Client: An arginine projects from a helix of my target, late control gene D protein (GPD), with hydrophobic patches nearby. What suits a nanobody at this site?

Target: MQGSIERPLKVLTPQFGERLRVFNQAARTLQSMGIRLLRIAPAENLLEVSPQDGQRLQHKRLTEGYQRHATAGSTRYTVTFEGVTLEWREPISHNRPADYAGIDLTFH

Starting nanobody: QVQLVESGGGMVQPGGSLRLSCAASGFNVGKHLMSWVRRAPGKGPEWVSTILPLTDLTSYAESVEGRFTISRDNAKNTLYLQMNSLKPEDTALYYCAKIPDGDSDDDKPYWGQGTQVTVSS

Backbone model:
């Protein structure tokens, strides 16, 4: 009975393995920097970090491609770090700007 | 040397459960990103689940979320996949994988020969 493979299995493609390697390397680098990972999504090439850590990485110029995405209940931010998408979320502020066109989503 | 031995597969009816094991040697499963990957007949590899080193943080493919649970036992140096509510589309050869982190000493993935899971009525 065959146990483990002494070399990488050839049945899995190099692209698949490389994808997971890049993901792993980015995650390990963040952990070595003391950054706590909040969520991982390898299939989406994505790691979630705190807003503070995301902003800190940007300040240190370790990221690229800053984007801001409005979503229901929060604002999602993304950057690229070592080939992986980092994201963080900030909840919608309780001090909303003036109402848009008669739409009021706050009640006091 | 790195060695991974998957076991625990078998034939099961839809809705059944299996627990796969991956006995590792030559490295500590708790210090490396470990994944389960499966290959169904005539298809390429599909990522199933990942567990990060040194934490309880896990992730699952959407197709198995809520049904499968990855875990590890560092004392036994073993990775597990608990599979519940199995469906015919879960039929595949299942591999556990040690994913490299790009260091000069750890630049290639490793996995075993796999364990067959067959879900049929």
């Amino acid at each position: 009975m065959q146990g483990s493979i002494e070399r990488p299995l050839k049945v899995l493609t190099p692209q698949f393995g490389e994808r997971l390697r890049v993901f792993n390397q980015a995650a390990r680098t963040l952990q070595s920097m003391g950054i706590r990972l909040l969520r991982i999504a390898p299939a989406e090439n994505l790691l979630e970090v705190s807003p503070q850590d995301g902003q800190r990485l940007q300040h240190k110029r370790l990221t690229e491609g800053y984007q801001r995405h409005a979503t229901a209940g929060s604002t999602r931010y993304t950057v690229t770090f070592e080939g992986v998408t980092l994201e963080w979320r900030e909840p919608i502020s309780h001090n909303r700007p003036a109402d848009y066109a008669g739409i009021d989503l706050t009640f006091h | 040397q790195v060695q991974l031995v998957e076991s625990g597969g078998g034939m099961v009816q839809p809705g059944g459960s299996l627990r796969l094991s991956c006995a590792a040697s030559g490295f500590n499963v708790g210090k490396h990103l470990m994944s389960w990957v499966r290959r169904a007949p005539g298809k390429g590899p599909e990522w199933v689940s990942t567990i990060l080193p040194l934490t309880d943080l896990t992730s699952y493919a959407e197709s198995v979320e809520g049904r499968f649970t990855i875990s590890r036992d560092n004392a036994k140096n073993t990775l597990y996949l608990q599979m519940n509510s199995l469906k015919p589309e879960d039929t595949a050869l299942y591999y556990c994988a040690k994913i490299p982190d790009g260091d000069s000493d750890d630049d290639k993935p490793y996995w075993g020969q796999g364990t067959q899971v067959t879900v049929s009525s």

Consultant: That is Arg28, which pairs with binder Asp101, numbering sequentially along each chain. The binder's CDR3 loop lies along the helix, while CDR2 covers target Ile40 and Pro42. All structures and binding outcomes here are computed, not measured. Each round builds on the best design so far, the parent.

Client: What does Pro53Ala/Gly102Asp do?

Consultant: It is predicted to strengthen binding greatly, and becomes the parent. In CDR2, Pro53 only grazes target Arg28 and Gln31, whereas Ala53 makes a backbone hydrogen bond to Gln31. In CDR3, Asp102 turns glycine's faint contact with target Gln25 into packing and a hydrogen bond. Either substitution could drive the gain.

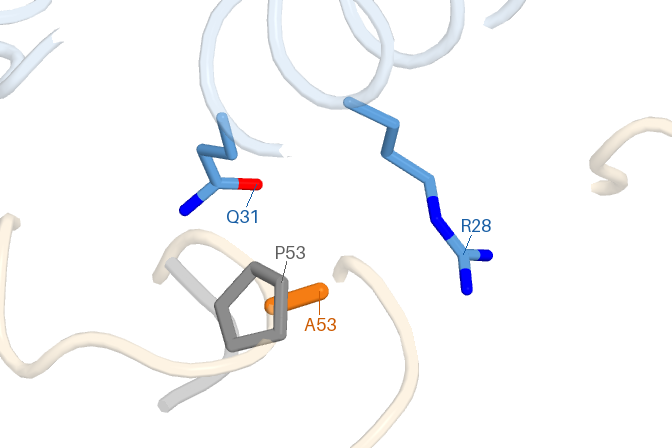
Pro53Ala beside target Arg28 and Gln31, with the old side chain gray, the new orange and the target blue. These views use one predicted model apiece and draw its polar contacts as dashes; the text follows the consensus of the predictions, so the two can differ.

Client: And Lys31Glu/Ser59Tyr?

Consultant: That pair is predicted to bind far worse. In the parent, CDR1's Lys31 brushes target Arg28, and CDR2's Ser59 rests against target Ile40 and Pro42. The variant has no reliable placement, so crowding by tyrosine is only a guess.

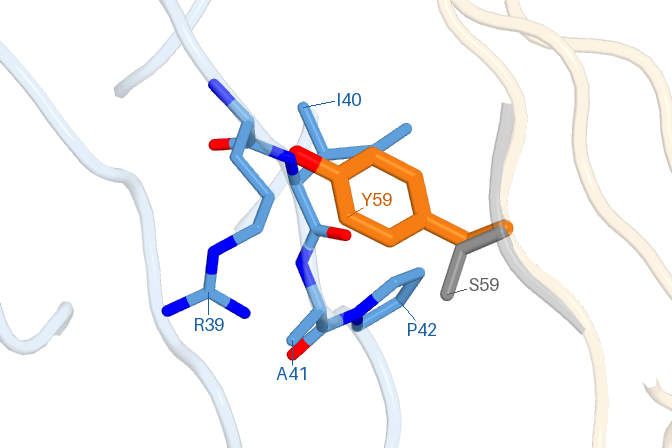
Ser59Tyr on the parent's pose, near target Ile40 and Pro42.

Client: How about Leu33Asn/Leu57Ile?

Consultant: It is predicted to weaken binding greatly. The binder shifts, with CDR1 position 33 moving from target Asn24 to Leu20. Position 57 keeps target Ile40 but trades Leu37 and Leu38 for Pro42, and Ala53 loses its hydrogen bond. One or both leucines may help seat the binder.

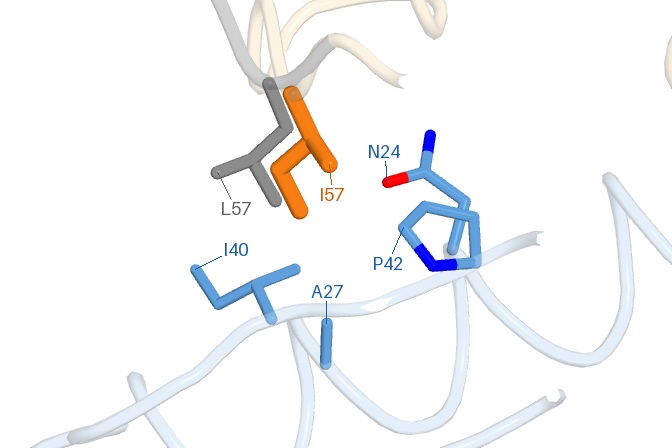
Leu57Ile, with the parent overlaid on the new pose, near target Ile40 and Pro42.

Client: What of Thr58Leu/Ile99His?

Consultant: The predicted effect is negative. Binder position 58 still skims target Ile40, and position 99 still meets target Leu20, so the contacts don't explain it. Polar histidine may suit that leucine less well.

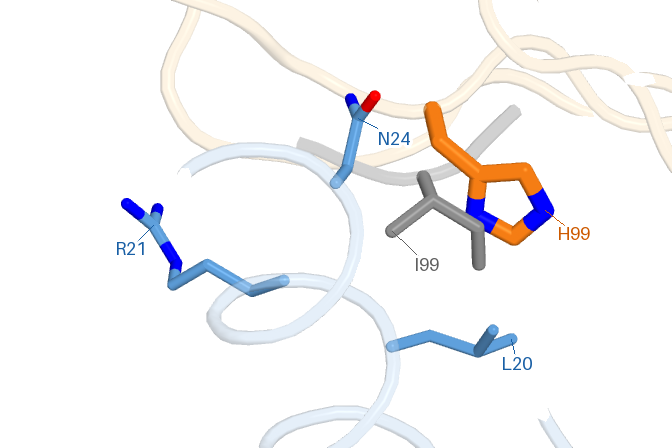
Ile99His among target Leu20, Arg21 and Asn24.

Client: And Ser59Ile/Lys108Met?

Consultant: This variant is predicted to bind much more weakly, and has no dependable pose. The parent's Lys108 hardly reaches target Arg21, so I suspect the branched isoleucine, placed where serine fits against target Ile40 and Pro42.

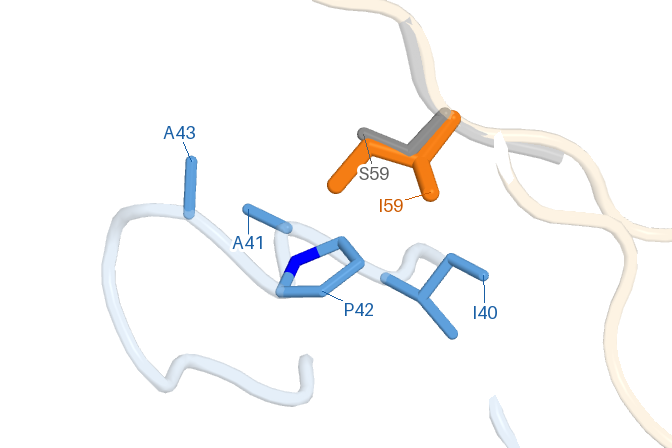
Ser59Ile on the parent's pose, beside target Ile40 and Pro42.

Client: What happens with Asn28Thr/Lys31Asp in CDR1?

Consultant: It is predicted to be harmless but no better, so the parent stays. Binder position 28 has no lasting contact either way. Asp31 replaces a glancing contact with a backbone hydrogen bond to target Arg28, without evident benefit.

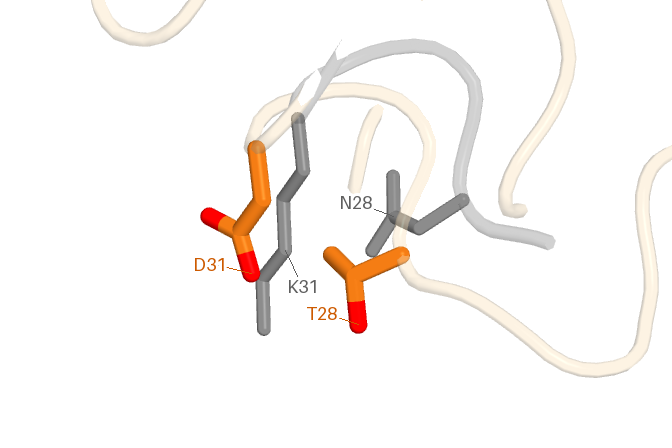
Lys31Asp and Asn28Thr, with no target residue close enough to draw.

Client: And Leu54Val/Thr55His in CDR2?

Consultant: That is predicted to bind worse. Both original residues lightly touch target Gln31. Val54 now packs against it, while His55 grazes target Arg36. The binder shifts, gaining Asp101 packing on target Arg28 but losing Ala53's hydrogen bond and Leu52's contact with target Ala27. Those losses may outweigh the gains.

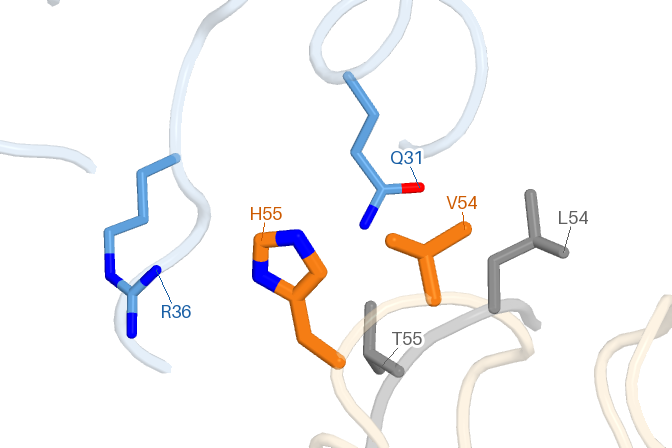
Leu54Val and Thr55His, with the parent overlaid on the new pose, near target Gln31 and Arg36.

Client: How does Thr55Tyr/Lys108Asp fare?

Consultant: It is predicted to be very harmful. Tyr55 merely skims target Gln31, Arg36 and Leu37, and Asp108 loses lysine's faint contact with target Arg21. Binder Leu57 gains target Arg39, but Leu52 leaves target Ala27 and Ser59 leaves target Pro42, suggesting a poorer CDR2 fit.

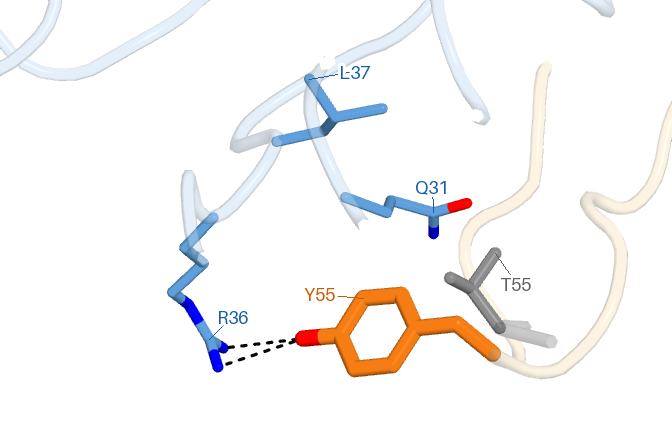
Thr55Tyr near target Gln31, Arg36 and Leu37.

Client: What about Lys31Asp/Pro109Asp?

Consultant: Predicted binding is essentially unchanged, and neither substitution is kept. Unlike Pro109, which has no steady contact, CDR3's Asp109 forms a salt bridge with target Arg21. Asp31 again makes its backbone hydrogen bond, and other contacts appear at target Asn24 and Arg28. The cost of stripping water from polar groups may cancel these gains.

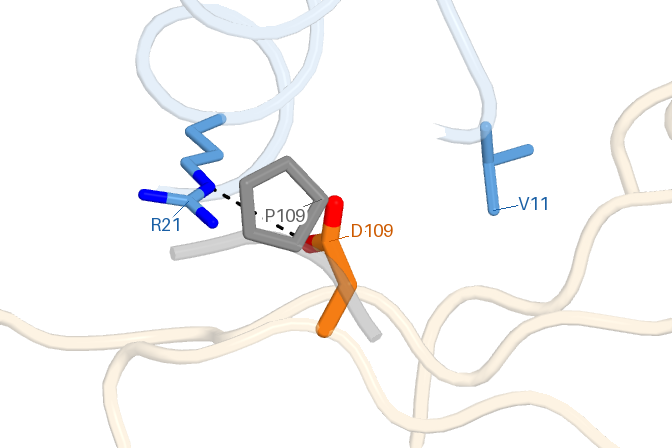
Pro109Asp near target Val11 and Arg21.

Client: And Leu54Asn/Leu57Phe?

Consultant: The pair is predicted to weaken binding sharply, leaving no trustworthy pose. The parent's Leu54 is marginal, but Leu57 nestles against target Leu37, Leu38 and Ile40. A rigid aromatic ring may fit that patch poorly despite being hydrophobic.

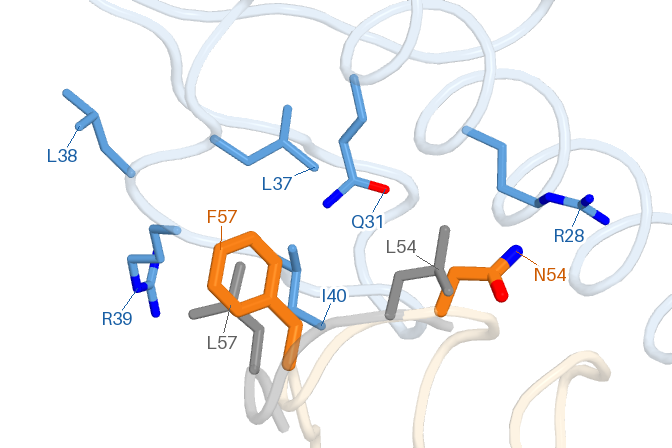
Leu54Asn and Leu57Phe near target Gln31, Leu37, Leu38 and Ile40.

Client: What does Leu57Gly/Asp102Lys give?

Consultant: A strongly negative predicted effect. Glycine removes the side chain covering that patch, while lysine replaces the partner of target Gln25 and brings positive charge toward an arginine-bearing helix. Both are plausible causes, but there is no credible pose to inspect.

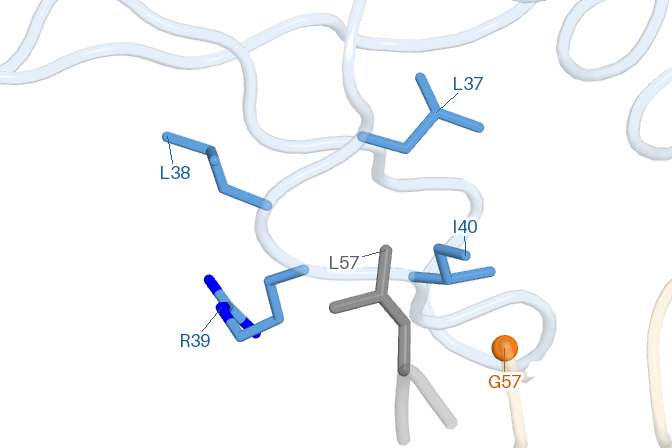
Leu57Gly beside target Leu37, Leu38 and Ile40.

Client: And Asp101Asn/Pro109Ile?

Consultant: This design is predicted to bind more tightly, and becomes the parent. Asn101 exchanges the salt bridge with target Arg28 for packing against it and a hydrogen bond to target Asn24. Ile109 reaches target Gly17, where the lack of a side chain probably leaves room. Binder Ile99 also gains target Arg21 and Asn24. CDR3 seems to fit more closely, though the credit can't be divided.

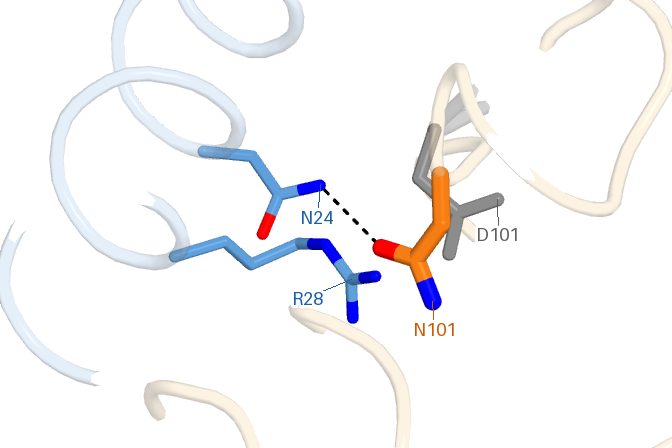
Asp101Asn beside target Asn24 and Arg28.

Client: How about Ile99Arg/Ile109Glu?

Consultant: It is predicted to bind far more weakly, with no convincing placement. Charges replace the hydrocarbon lying against target Gly17, Leu20, Arg21 and Asn24. Burying them is probably costly, and Arg99 may also repel target Arg21.

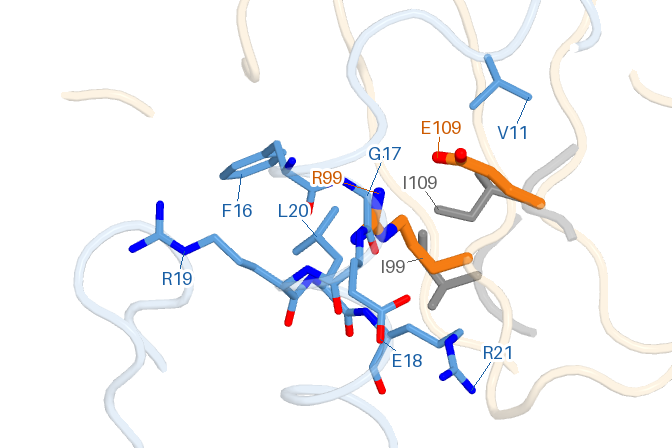
Ile99Arg and Ile109Glu on the parent's pose, near target Gly17, Leu20 and Arg21.

Client: And Pro100Glu/Ile109Val?

Consultant: That round is predicted to be very harmful. Pro100 lies against target Arg21 and makes a backbone hydrogen bond to Asn24, whereas Glu100 only brushes Arg21. Position 109 moves from target Gly17 to Leu9, and CDR3 loses packing at target Asn24, Gln25 and Arg28. Proline's rigidity may hold the loop in shape.

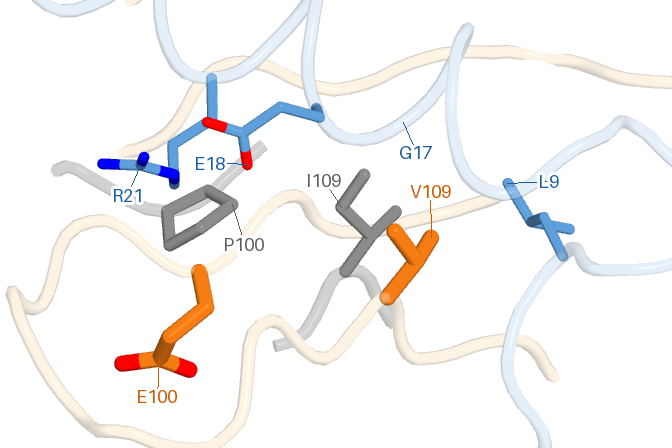
Pro100Glu and Ile109Val near target Leu9, Gly17 and Arg21.

Client: What of Leu33Tyr/Ser59Trp?

Consultant: It is predicted to bind much worse, and no clear pose emerges. Large rings replace Leu33, against target Asn24, and Ser59, against target Ile40 and Pro42. Tyrosine, isoleucine and tryptophan at 59 all accompany large losses, suggesting limited room, although none appears alone.

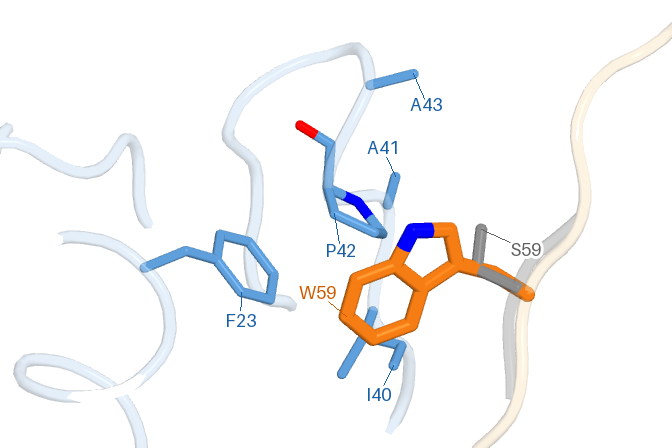
Ser59Trp on the parent's pose, near target Phe23, Ile40 and Pro42.

Client: And Thr50Leu/Asp103Val?

Consultant: This is predicted to weaken binding. In CDR2, Leu50 keeps threonine's contact with target Pro42. In CDR3, Val103 loses aspartate's salt bridge with target Arg28, and packing at target Arg21 and Gln25 also goes. The missing charge is a likely contributor.

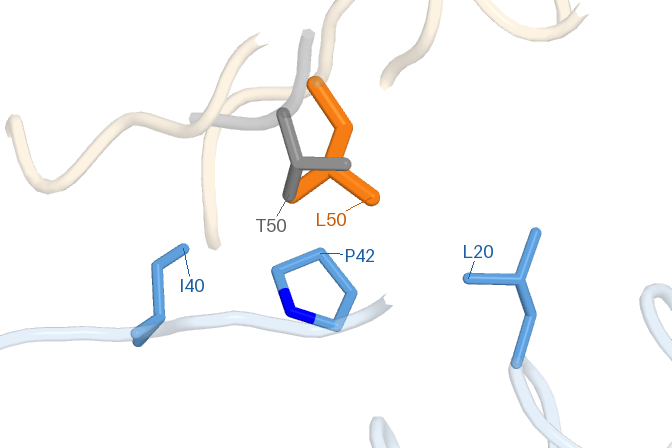
Thr50Leu near target Leu20, Ile40 and Pro42.

Client: What does Leu33Trp/Thr50Leu do?

Consultant: Its predicted effect is strongly negative. Both side chains grow where the parent already meets target Asn24 and Pro42. Crowding is plausible, but the pose is too uncertain to tell.

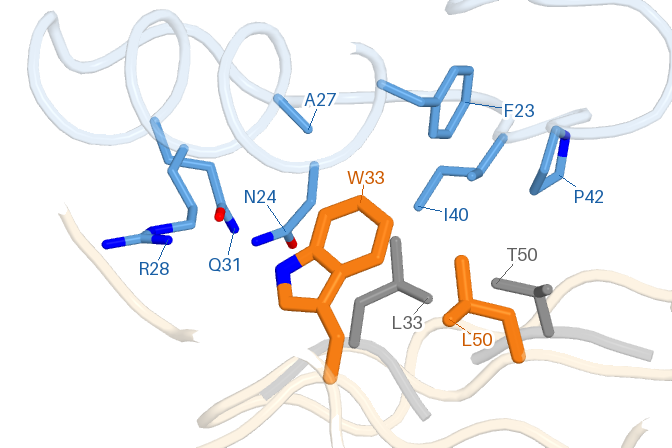
Leu33Trp and Thr50Leu near target Asn24, Ala27, Ile40 and Pro42.

Client: Which design comes out best?

Consultant: The one carrying Pro53Ala/Asp101Asn/Gly102Asp/Pro109Ile. It is predicted to bind far better than the start, with a confidently modelled interface.

Its sequence: QVQLVESGGGMVQPGGSLRLSCAASGFNVGKHLMSWVRRAPGKGPEWVSTILALTDLTSYAESVEGRFTISRDNAKNTLYLQMNSLKPEDTALYYCAKIPNDDSDDDKIYWGQGTQVTVSS

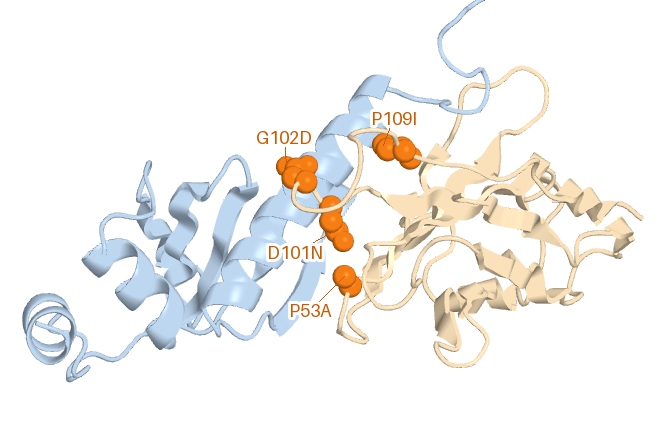
The whole final complex, with the target pale blue, the binder pale orange and the substituted side chains as orange spheres.

Client: So what does this target want from a binder?

Consultant: Along the target helix, the predictions favor nonpolar Ile99, Pro100 and Ile109 in CDR3, with polar partners beside them: Asn101 for target Asn24, Asp102 for target Gln25 and Asp103 for target Arg28. In CDR2, they favor Ala53 with its backbone bond to target Gln31, Leu52 and Leu57 around target Ile40, and small Thr50 and Ser59 against target Pro42. Binder Leu33 covers target Asn24, and framework Trp47, never varied, covers target Phe16, Pro42 and Ala43.

Because substitutions come in pairs, these individual preferences are inferences. The predictions argue against bulk at binder positions 33, 55 and 59, reshaping Leu57, polar or charged residues at 99 and 100, and assuming that an extra salt bridge will help.